# Reading the interface of a minibinder for a Thermomonas methyltransferase

A tryptophan on a loop marks this site on a class I SAM-dependent methyltransferase from Thermomonas. The site also takes in a second tryptophan, on a strand, and helices bearing histidines and aliphatic side chains. All structures and binding outcomes here are computed predictions, not measurements.

Target sequence: MAENVHALRPEMTDAEIGVLRECLSKAASLVEFGSGGSTLLAVCSPALKRIWSVESDADWIASLRGHPEVAHAERDGRLHFTHADIGRTGDYGTPLDKMAQARWPDYHQQVWRDPATTSADLVLVDGRFRVACALEALARCQPHTILLFHDFWNRTHYHPVLAFTDWLGSCDSLAILRRKTSIDQVKFEAVRRLHRMNPD

Starting minibinder, 76 residues: MYALLYSDDDRVVTLKLRPDGTIVEANATFFLPDGRFFRRTLRVRSEDGRRFNLDDPADLARIRELIREAEAEQAR

Computed backbone of the complex, before any changes:
């Protein structure tokens, strides 16, 4: 068997990848923002039945489909790519086209149009619009859903998300979070509004 | 390294830590009842330059005072 997971590796530390693998092994359903090495890990996890992967760069999606495990999972109906067409993108899917700004919220909202996504056990935030993605997931998913937020701790403008989440743990820059039982909706909308058009 | 100091109705405060566990700064979000909010980053240092330690109750008490002072200034 020739599987080369090392040819496409998540942009994470070894310790963070270990946490991600552990979470994937316990999840039946994943929504991820930012496709890549994490997509390959997810399709190789036997527990995962449903995977939605959001990506702004169509060429990157095409490249990922070149991996046999990804192509198989998509053909099998386990993996669904959501191309959030937010115009021309640069490195890491960063939106560059200001004429496409009206579509930018699609990155954090489009995947949730499929009602099956709300049952996600696990959400990974590792792409663009990270605060908006996180807050949308908190609004749409279940109380038990685990939110993995990469680069969380070292980027302090993300930290208002902690008003709405229980901190379950951390590994290097990765935060392991879960929605609080009760969320102050006025505060929630204020943070959501500020970050709606912030591609960070 | 980071630690959570507050997560309550009015504020979220995280502490940035050095590798030895001493405190570099506090990053605070303060919420007003109408939903407006403000963020502040506070360098955390004793008057004599000594590093604050997360495990020292007196250091934490002083940090809480600094956070309260910043919150009061922001609310003006």
């Amino acid at each position: 068997m020739a599987e080369n997971v090392h040819a496409l590796r998540p942009e994470m530390t070894d310790a963070e990848i270990g946490v991600l693998r552990e979470c994937l092994s316990k999840a039946a359903s994943l929504v991820e923002f930012g496709s890549g090495g994490s997509t390959l890990l997810a399709v190789c996890s036997p527990a995962l039945k449903r995977i939605w992967s959001v990506e702004s760069d169509a060429d990157w999606i095409a490249s990922l489909r070149g991996h046999p495990e990804v192509a198989h999972a998509e053909r099998d109906g386990r993996l669904h790519f959501t191309h959030a067409d937010i115009g021309r993108t640069g490195d890491y899917g960063t939106p560059l086209d200001k004429m496409a700004q009206a579509r930018w919220p699609d990155y954090h909202q489009q995947v949730w149009r499929d009602p099956a996504t709300t049952s996600a056990d696990l959400v990974l935030v590792d792409g663009r619009f990270r605060v908006a993605c996180a807050l949308e997931a908190l609004a749409r998913c279940q109380p038990h859903t685990i939110l993995l937020f990469h680069d969380f701790w070292n980027r302090t403008h993300y930290h208002p998300v902690l008003a709405f989440t229980d901190w379950l743990g951390s590994c290097d820059s990765l935060a392991i979070l879960r929605r609080k039982t009760s969320i102050d909706q006025v505060k929630f909308e204020a943070v959501r509004r500020l970050h709606r058009m912030n591609p960070d | 390294m980071y630690a959570l100091l507050y997560s309550d109705d009015d504020r979220v405060v995280t502490l940035k830590l050095r590798p030895d566990g001493t405190i570099v700064e506090a990053n605070a979000t303060f919420f007003l009842p109408d939903g407006r909010f403000f963020r502040r980053t506070l360098r955390v240092r004793s008057e004599d330059g000594r590093r604050f330690n997360l495990d020292d109750p007196a250091d934490l008490a002083r940090i809480r005072e600094l956070i309260r002072e910043a919150e009061a200034e922001q609310a003006r």

Each variant carries substitutions in the binder and is compared with the baseline, the best design so far.

## 1. Y2V+S7G

On strand 1, Y2 touches target W153, N154 and H159 and hydrogen-bonds to the W153 backbone, while S7 hydrogen-bonds to target K180 and the L162 backbone. Could you tell me whether Y2V+S7G improves predicted affinity?

No, predicted affinity drops sharply, and the starting design remains the baseline. The variant cannot be placed reliably on the target. Losing both hydroxyl-bearing side chains may unmoor the strand, though their effects cannot be separated.

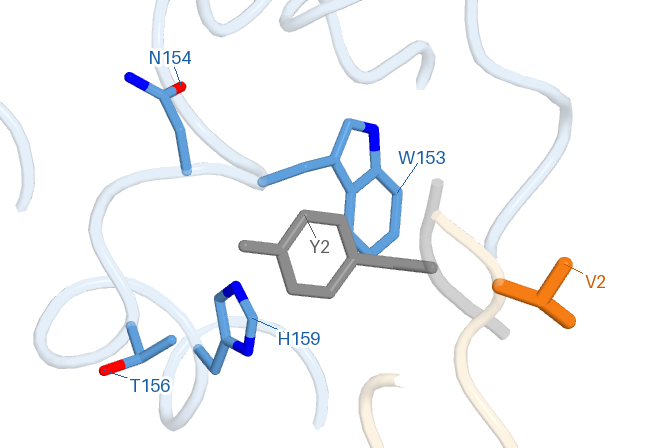
Y2V laid onto the earlier pose, with the old side chain gray, the new one orange, and target W153, N154, T156 and H159 blue. These views use one predicted model apiece and draw its polar contacts as dashes; the text goes by what most predictions agree on, which may be fewer bonds.

## 2. L4V+N27H

L4 on strand 1 rests against target W167, and N27 on strand 3 against target T156. Would you assess whether L4V+N27H makes a better or a worse binder?

A better binder is predicted, and it becomes the baseline. The pose shifts, with V4 meeting both target W153 and W167 while H27 has no consistent partner. Valine may fit the tryptophans more snugly, but this variant alone cannot assign credit.

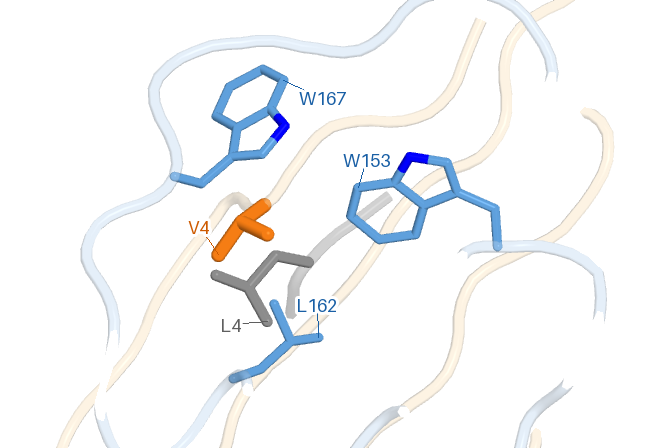
L4V with target W153, L162 and W167.

## 3. G35V

G35 on strand 4 only grazes target A190, V191 and L194. What is the expected effect of G35V on binding?

It is expected to diminish binding greatly, so glycine stays. No dependable pose emerges to explain why. Glycine permits backbone angles that valine resists, so the substitution may distort the strand.

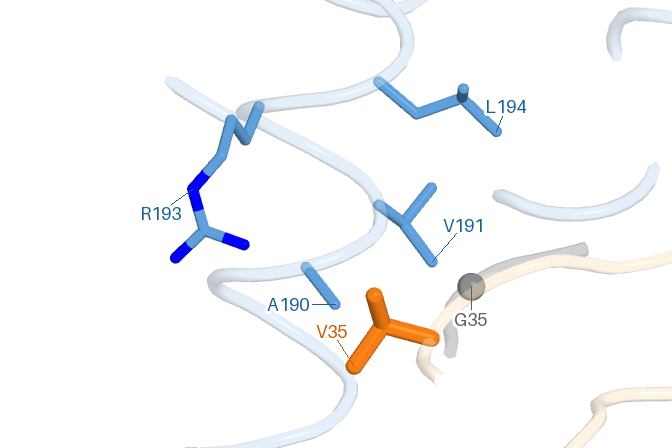
G35V with target A190, V191, R193 and L194.

## 4. V4G

V4 sits against target W153 and W167. Does V4G improve predicted affinity?

No, it falls steeply in the prediction, and the baseline stands. G4 merely brushes target W153, L162 and W167, and the binder moves. Removing the side chain probably leaves this hydrophobic patch poorly covered.

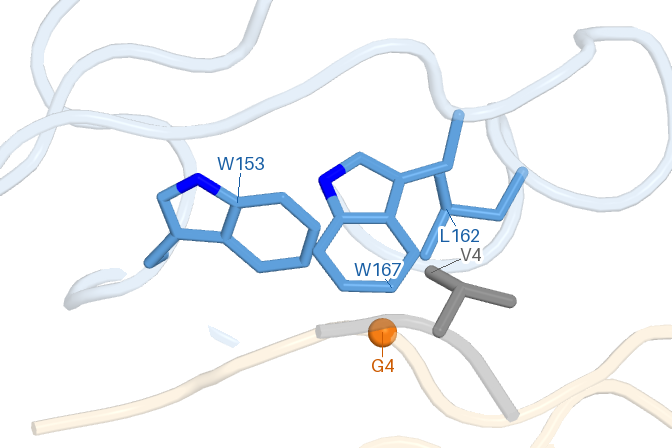
V4G with target W153, L162 and W167.

## 5. D9L+F37L

Loop residue D9 lies near the like-charged target D184 and hydrogen-bonds through its backbone to target K187. F37 on strand 4 contacts target H157 and P160. Does D9L+F37L make a better or a worse binder?

A worse binder is predicted, and neither substitution is kept. In a shifted pose, L9 touches target D184 and retains the backbone bond, while L37 meets target L194. Losing the aromatic ring may outweigh any relief of charge repulsion, but neither change is tested alone.

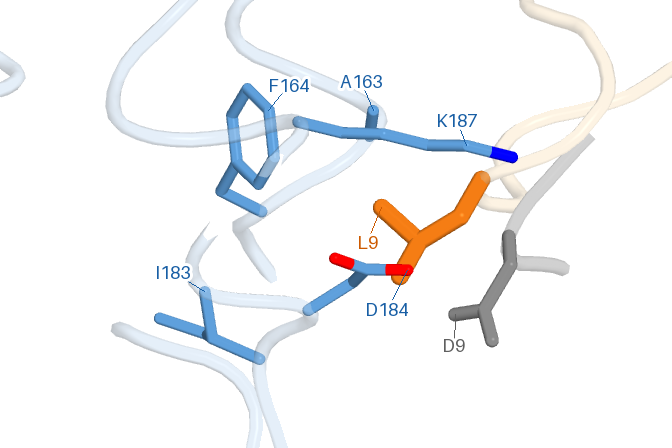
D9L with target A163, F164, I183, D184 and K187.

## 6. V4L

V4 spans target W153 and W167. What effect on binding would you expect from V4L, which restores leucine while keeping binder H27?

Binding is expected to weaken greatly, so valine stays. L4 touches target W167 but not W153, and the pose changes. This reversal isolates the value of valine, whose shorter, beta-branched side chain probably seats the strand better.

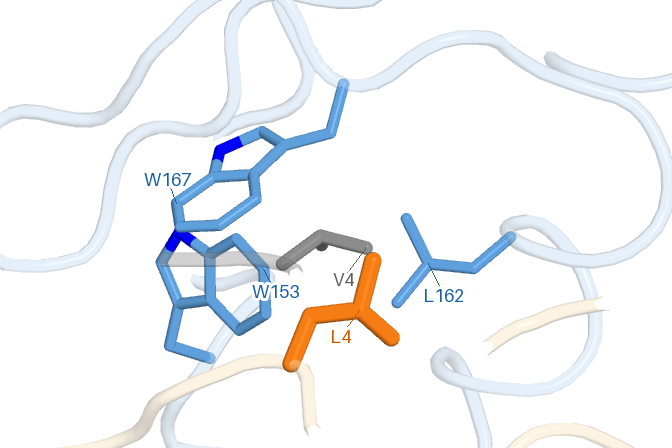
V4L with target W153, L162 and W167.

## 7. D34H

D34, in a loop, makes only glancing contact with target A190 and L194. Can you say whether D34H improves predicted affinity?

No, modelled affinity drops sharply, and aspartate is retained. H34 skims the same residues, so local contacts do not explain the result. Binder D10 and F31 lose their salt bridge and backbone hydrogen bond, respectively, to target K187, suggesting an indirect effect.

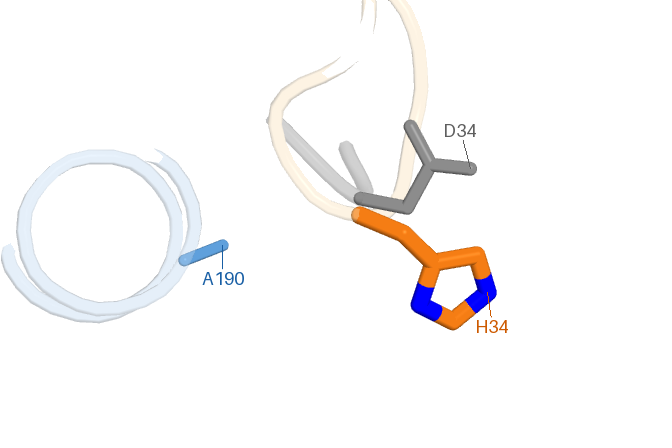
D34H with target A190.

## 8. V12I+P33L

V12 on strand 2 leans on target L162, while loop residue P33 lightly brushes target V186, K187 and A190. Is the binder better or worse with V12I+P33L?

It is predicted to be much worse, and the pair is discarded. I12 reaches target P160, L162 and A163, and L33 just grazes target V186. The pose shifts, and binder S7 loses its hydrogen bond to target K180. Extra bulk at position 12 or a loop loosened by losing proline could be responsible.

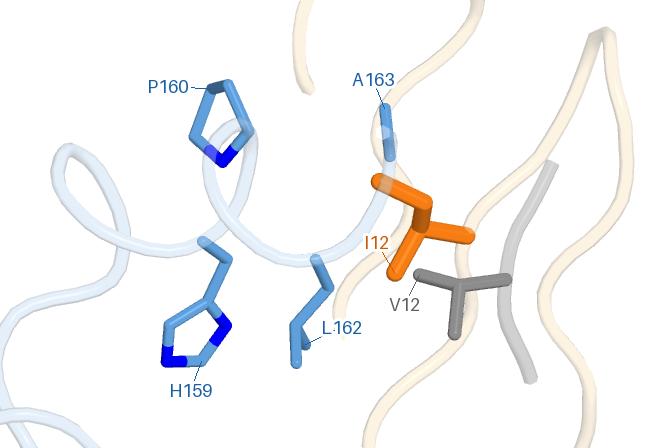
V12I with target H159, P160, L162 and A163.

## 9. A3V+F31Y

A3 on strand 1 touches target W167. F31 on strand 3 lies against target P160 and A163, with its backbone hydrogen-bonded to target K187. How is A3V+F31Y expected to affect binding?

It is expected to diminish binding severely, leaving the baseline unchanged. The complex is too uncertain to read contacts from. Either enlarged side chain might crowd the interface.

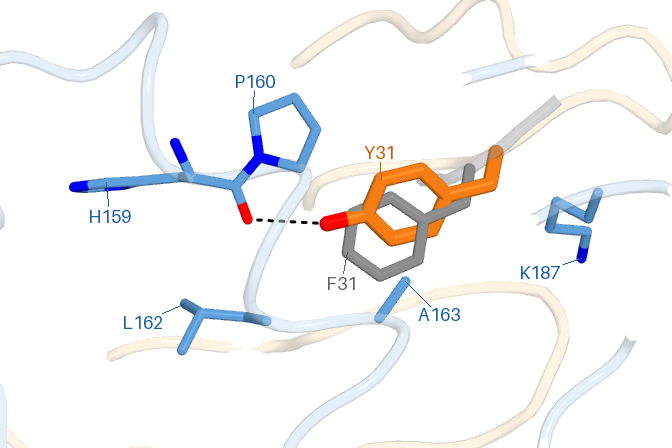
F31Y with target H159, P160, L162, A163 and K187.

## 10. V4M

V4 nestles against target W153 and W167. Would V4M raise predicted affinity?

No, computed affinity falls a long way, and V4 remains. M4 contacts target L162 and W167 but misses W153, and the binder shifts. As with leucine, a longer side chain seems to fit less well than compact valine.

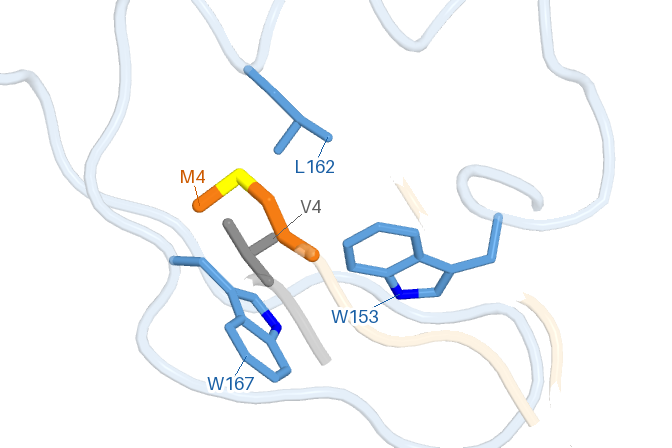
V4M with target W153, L162 and W167.

## 11. D8P

D8, at the end of strand 1, has only marginal contact with target K180. Would you judge the binder better or worse with D8P?

Worse, by prediction, so D8 stays. P8 finds no lasting partner. Binder Y6 gains hydrogen bonds to the backbone of target T165 and W167, but S7 and D9 lose theirs to target K180 and K187. Proline's constrained backbone may reshape this segment.

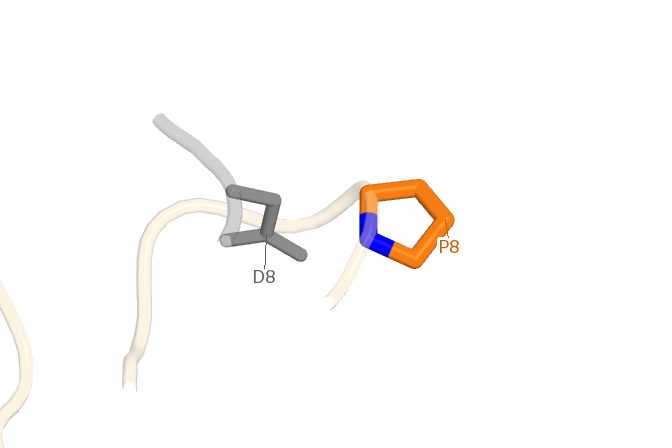
D8P, with the old binder laid onto the new pose and no target residue close enough to draw.

## 12. R36M

R36 on strand 4 scarcely reaches target L194. In short, what is the expected effect of R36M on binding?

Essentially no effect is expected, and the baseline keeps arginine. M36 settles against target L194, but this added hydrophobic contact apparently brings little net benefit.

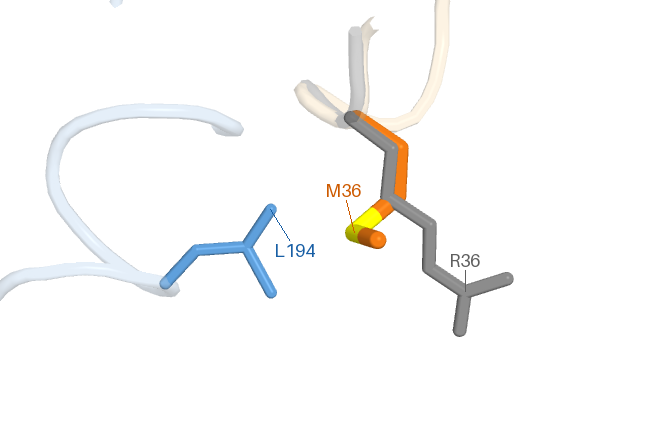
R36M with target L194.

## 13. F37Y

F37 rests on target H157 and P160. Could you tell me whether F37Y improves predicted affinity?

Yes, predicted affinity improves, and this variant becomes the baseline. Y37 lies against target P160, V191 and L194 and hydrogen-bonds to target H195. Tyrosine probably suits this spot because its ring covers nonpolar surface while its hydroxyl reaches the histidine. Contacts along binder strand 1 also rearrange, so the new bond may not be the whole explanation.

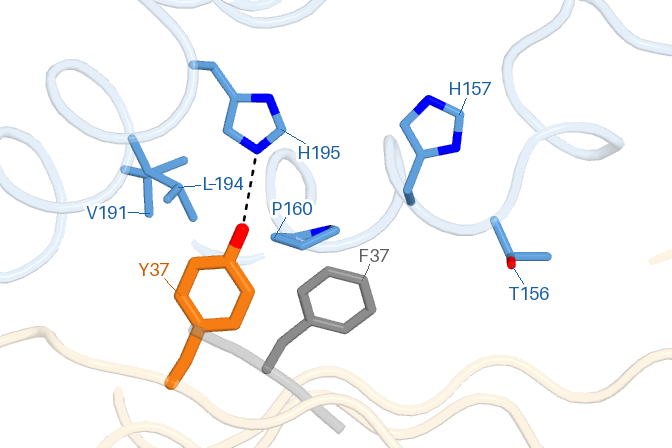
F37Y with target T156, H157, P160, V191, L194 and H195.

## 14. S7I+D8E

S7 now touches target L162 and hydrogen-bonds through its backbone to target K180, while D8 skims target A163 and K180. Does S7I+D8E yield a better or a worse binder?

The prediction is a worse binder, and the baseline holds. Neither new residue keeps a stable target contact, and the salt bridge between binder D10 and target K187 disappears. Isoleucine may be too bulky for serine's place, though glutamate could also contribute.

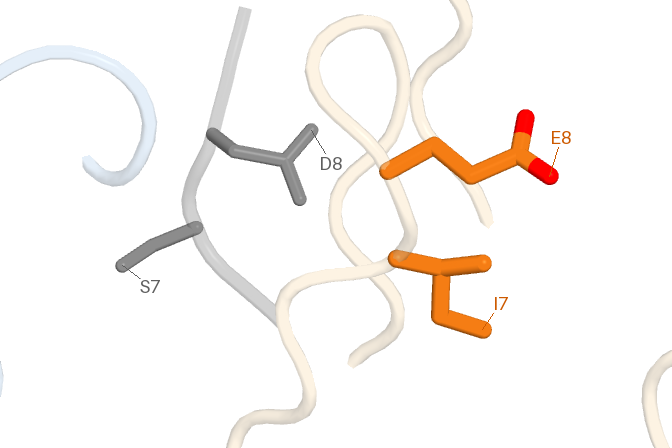
S7I+D8E, with the old binder laid onto the new pose and no target residue close enough to draw.

## 15. V4Y+F31W

V4 contacts target W153 and W167, and F31 now contacts target A163, K187 and V191. What should V4Y+F31W do to predicted binding?

It is expected to diminish binding greatly, and neither substitution is adopted. Both larger rings keep those partners, with Y4 adding target L162 and W31 adding target P160. Binder S7, however, loses its hold on target L162 and K180. One or both rings may prop neighbouring parts of the interface apart.

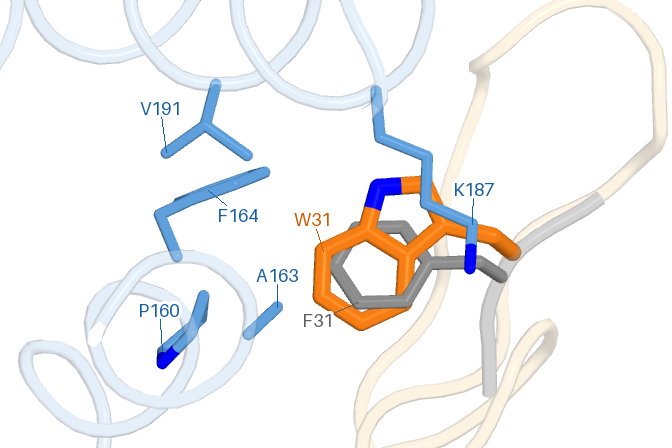
F31W with target P160, A163, F164, K187 and V191.

## What this target wants from a binder

The best design carries L4V+N27H+F37Y. It is predicted to bind far better than the start, with a confidently modelled interface.

Final sequence: MYAVLYSDDDRVVTLKLRPDGTIVEAHATFFLPDGRYFRRTLRVRSEDGRRFNLDDPADLARIRELIREAEAEQAR

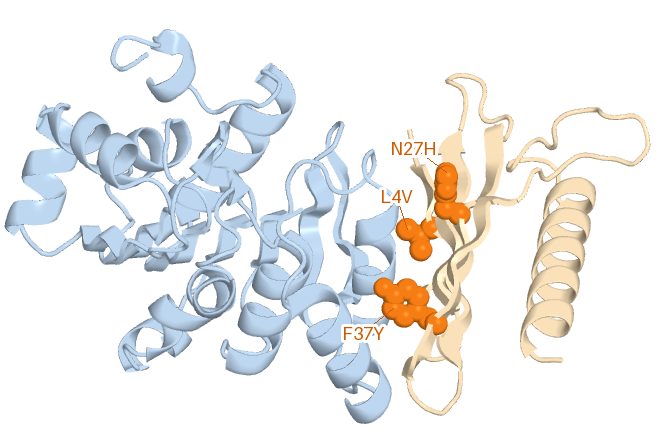
The whole final complex, with the target pale blue, the binder pale orange and the side chains changed by L4V+N27H+F37Y as orange spheres.

The predictions favor compact valine at binder position 4, against target W153 and W167, where glycine, leucine and methionine each fare much worse. At position 37 they favor tyrosine, which offers a ring to target P160, V191 and L194 and a hydrogen bond to H195. Binder H27 touches target T156 in the final model, but its own contribution is unresolved.

Around these positions, the modelled interface uses aromatic Y2 against target W153, T156 and H159, and F31 against target A163, K187 and V191. The binder's small S7, V12, T14 and T29 cover the target stretch from H159 to A163. Binder D10 forms a salt bridge with target K187, and binder R39 hydrogen-bonds to target T156. None of these is varied alone, so their roles are inferred mainly from contacts.

The predictions also favor keeping binder G35, D34 and D8, slight as their target contacts are. They argue against proline at position 8 and, more tentatively because the substitutions come in pairs, against extra bulk at positions 7, 12 and 31. Overall, they favor side chains that fit without displacing their neighbours over ones that simply touch more of the target.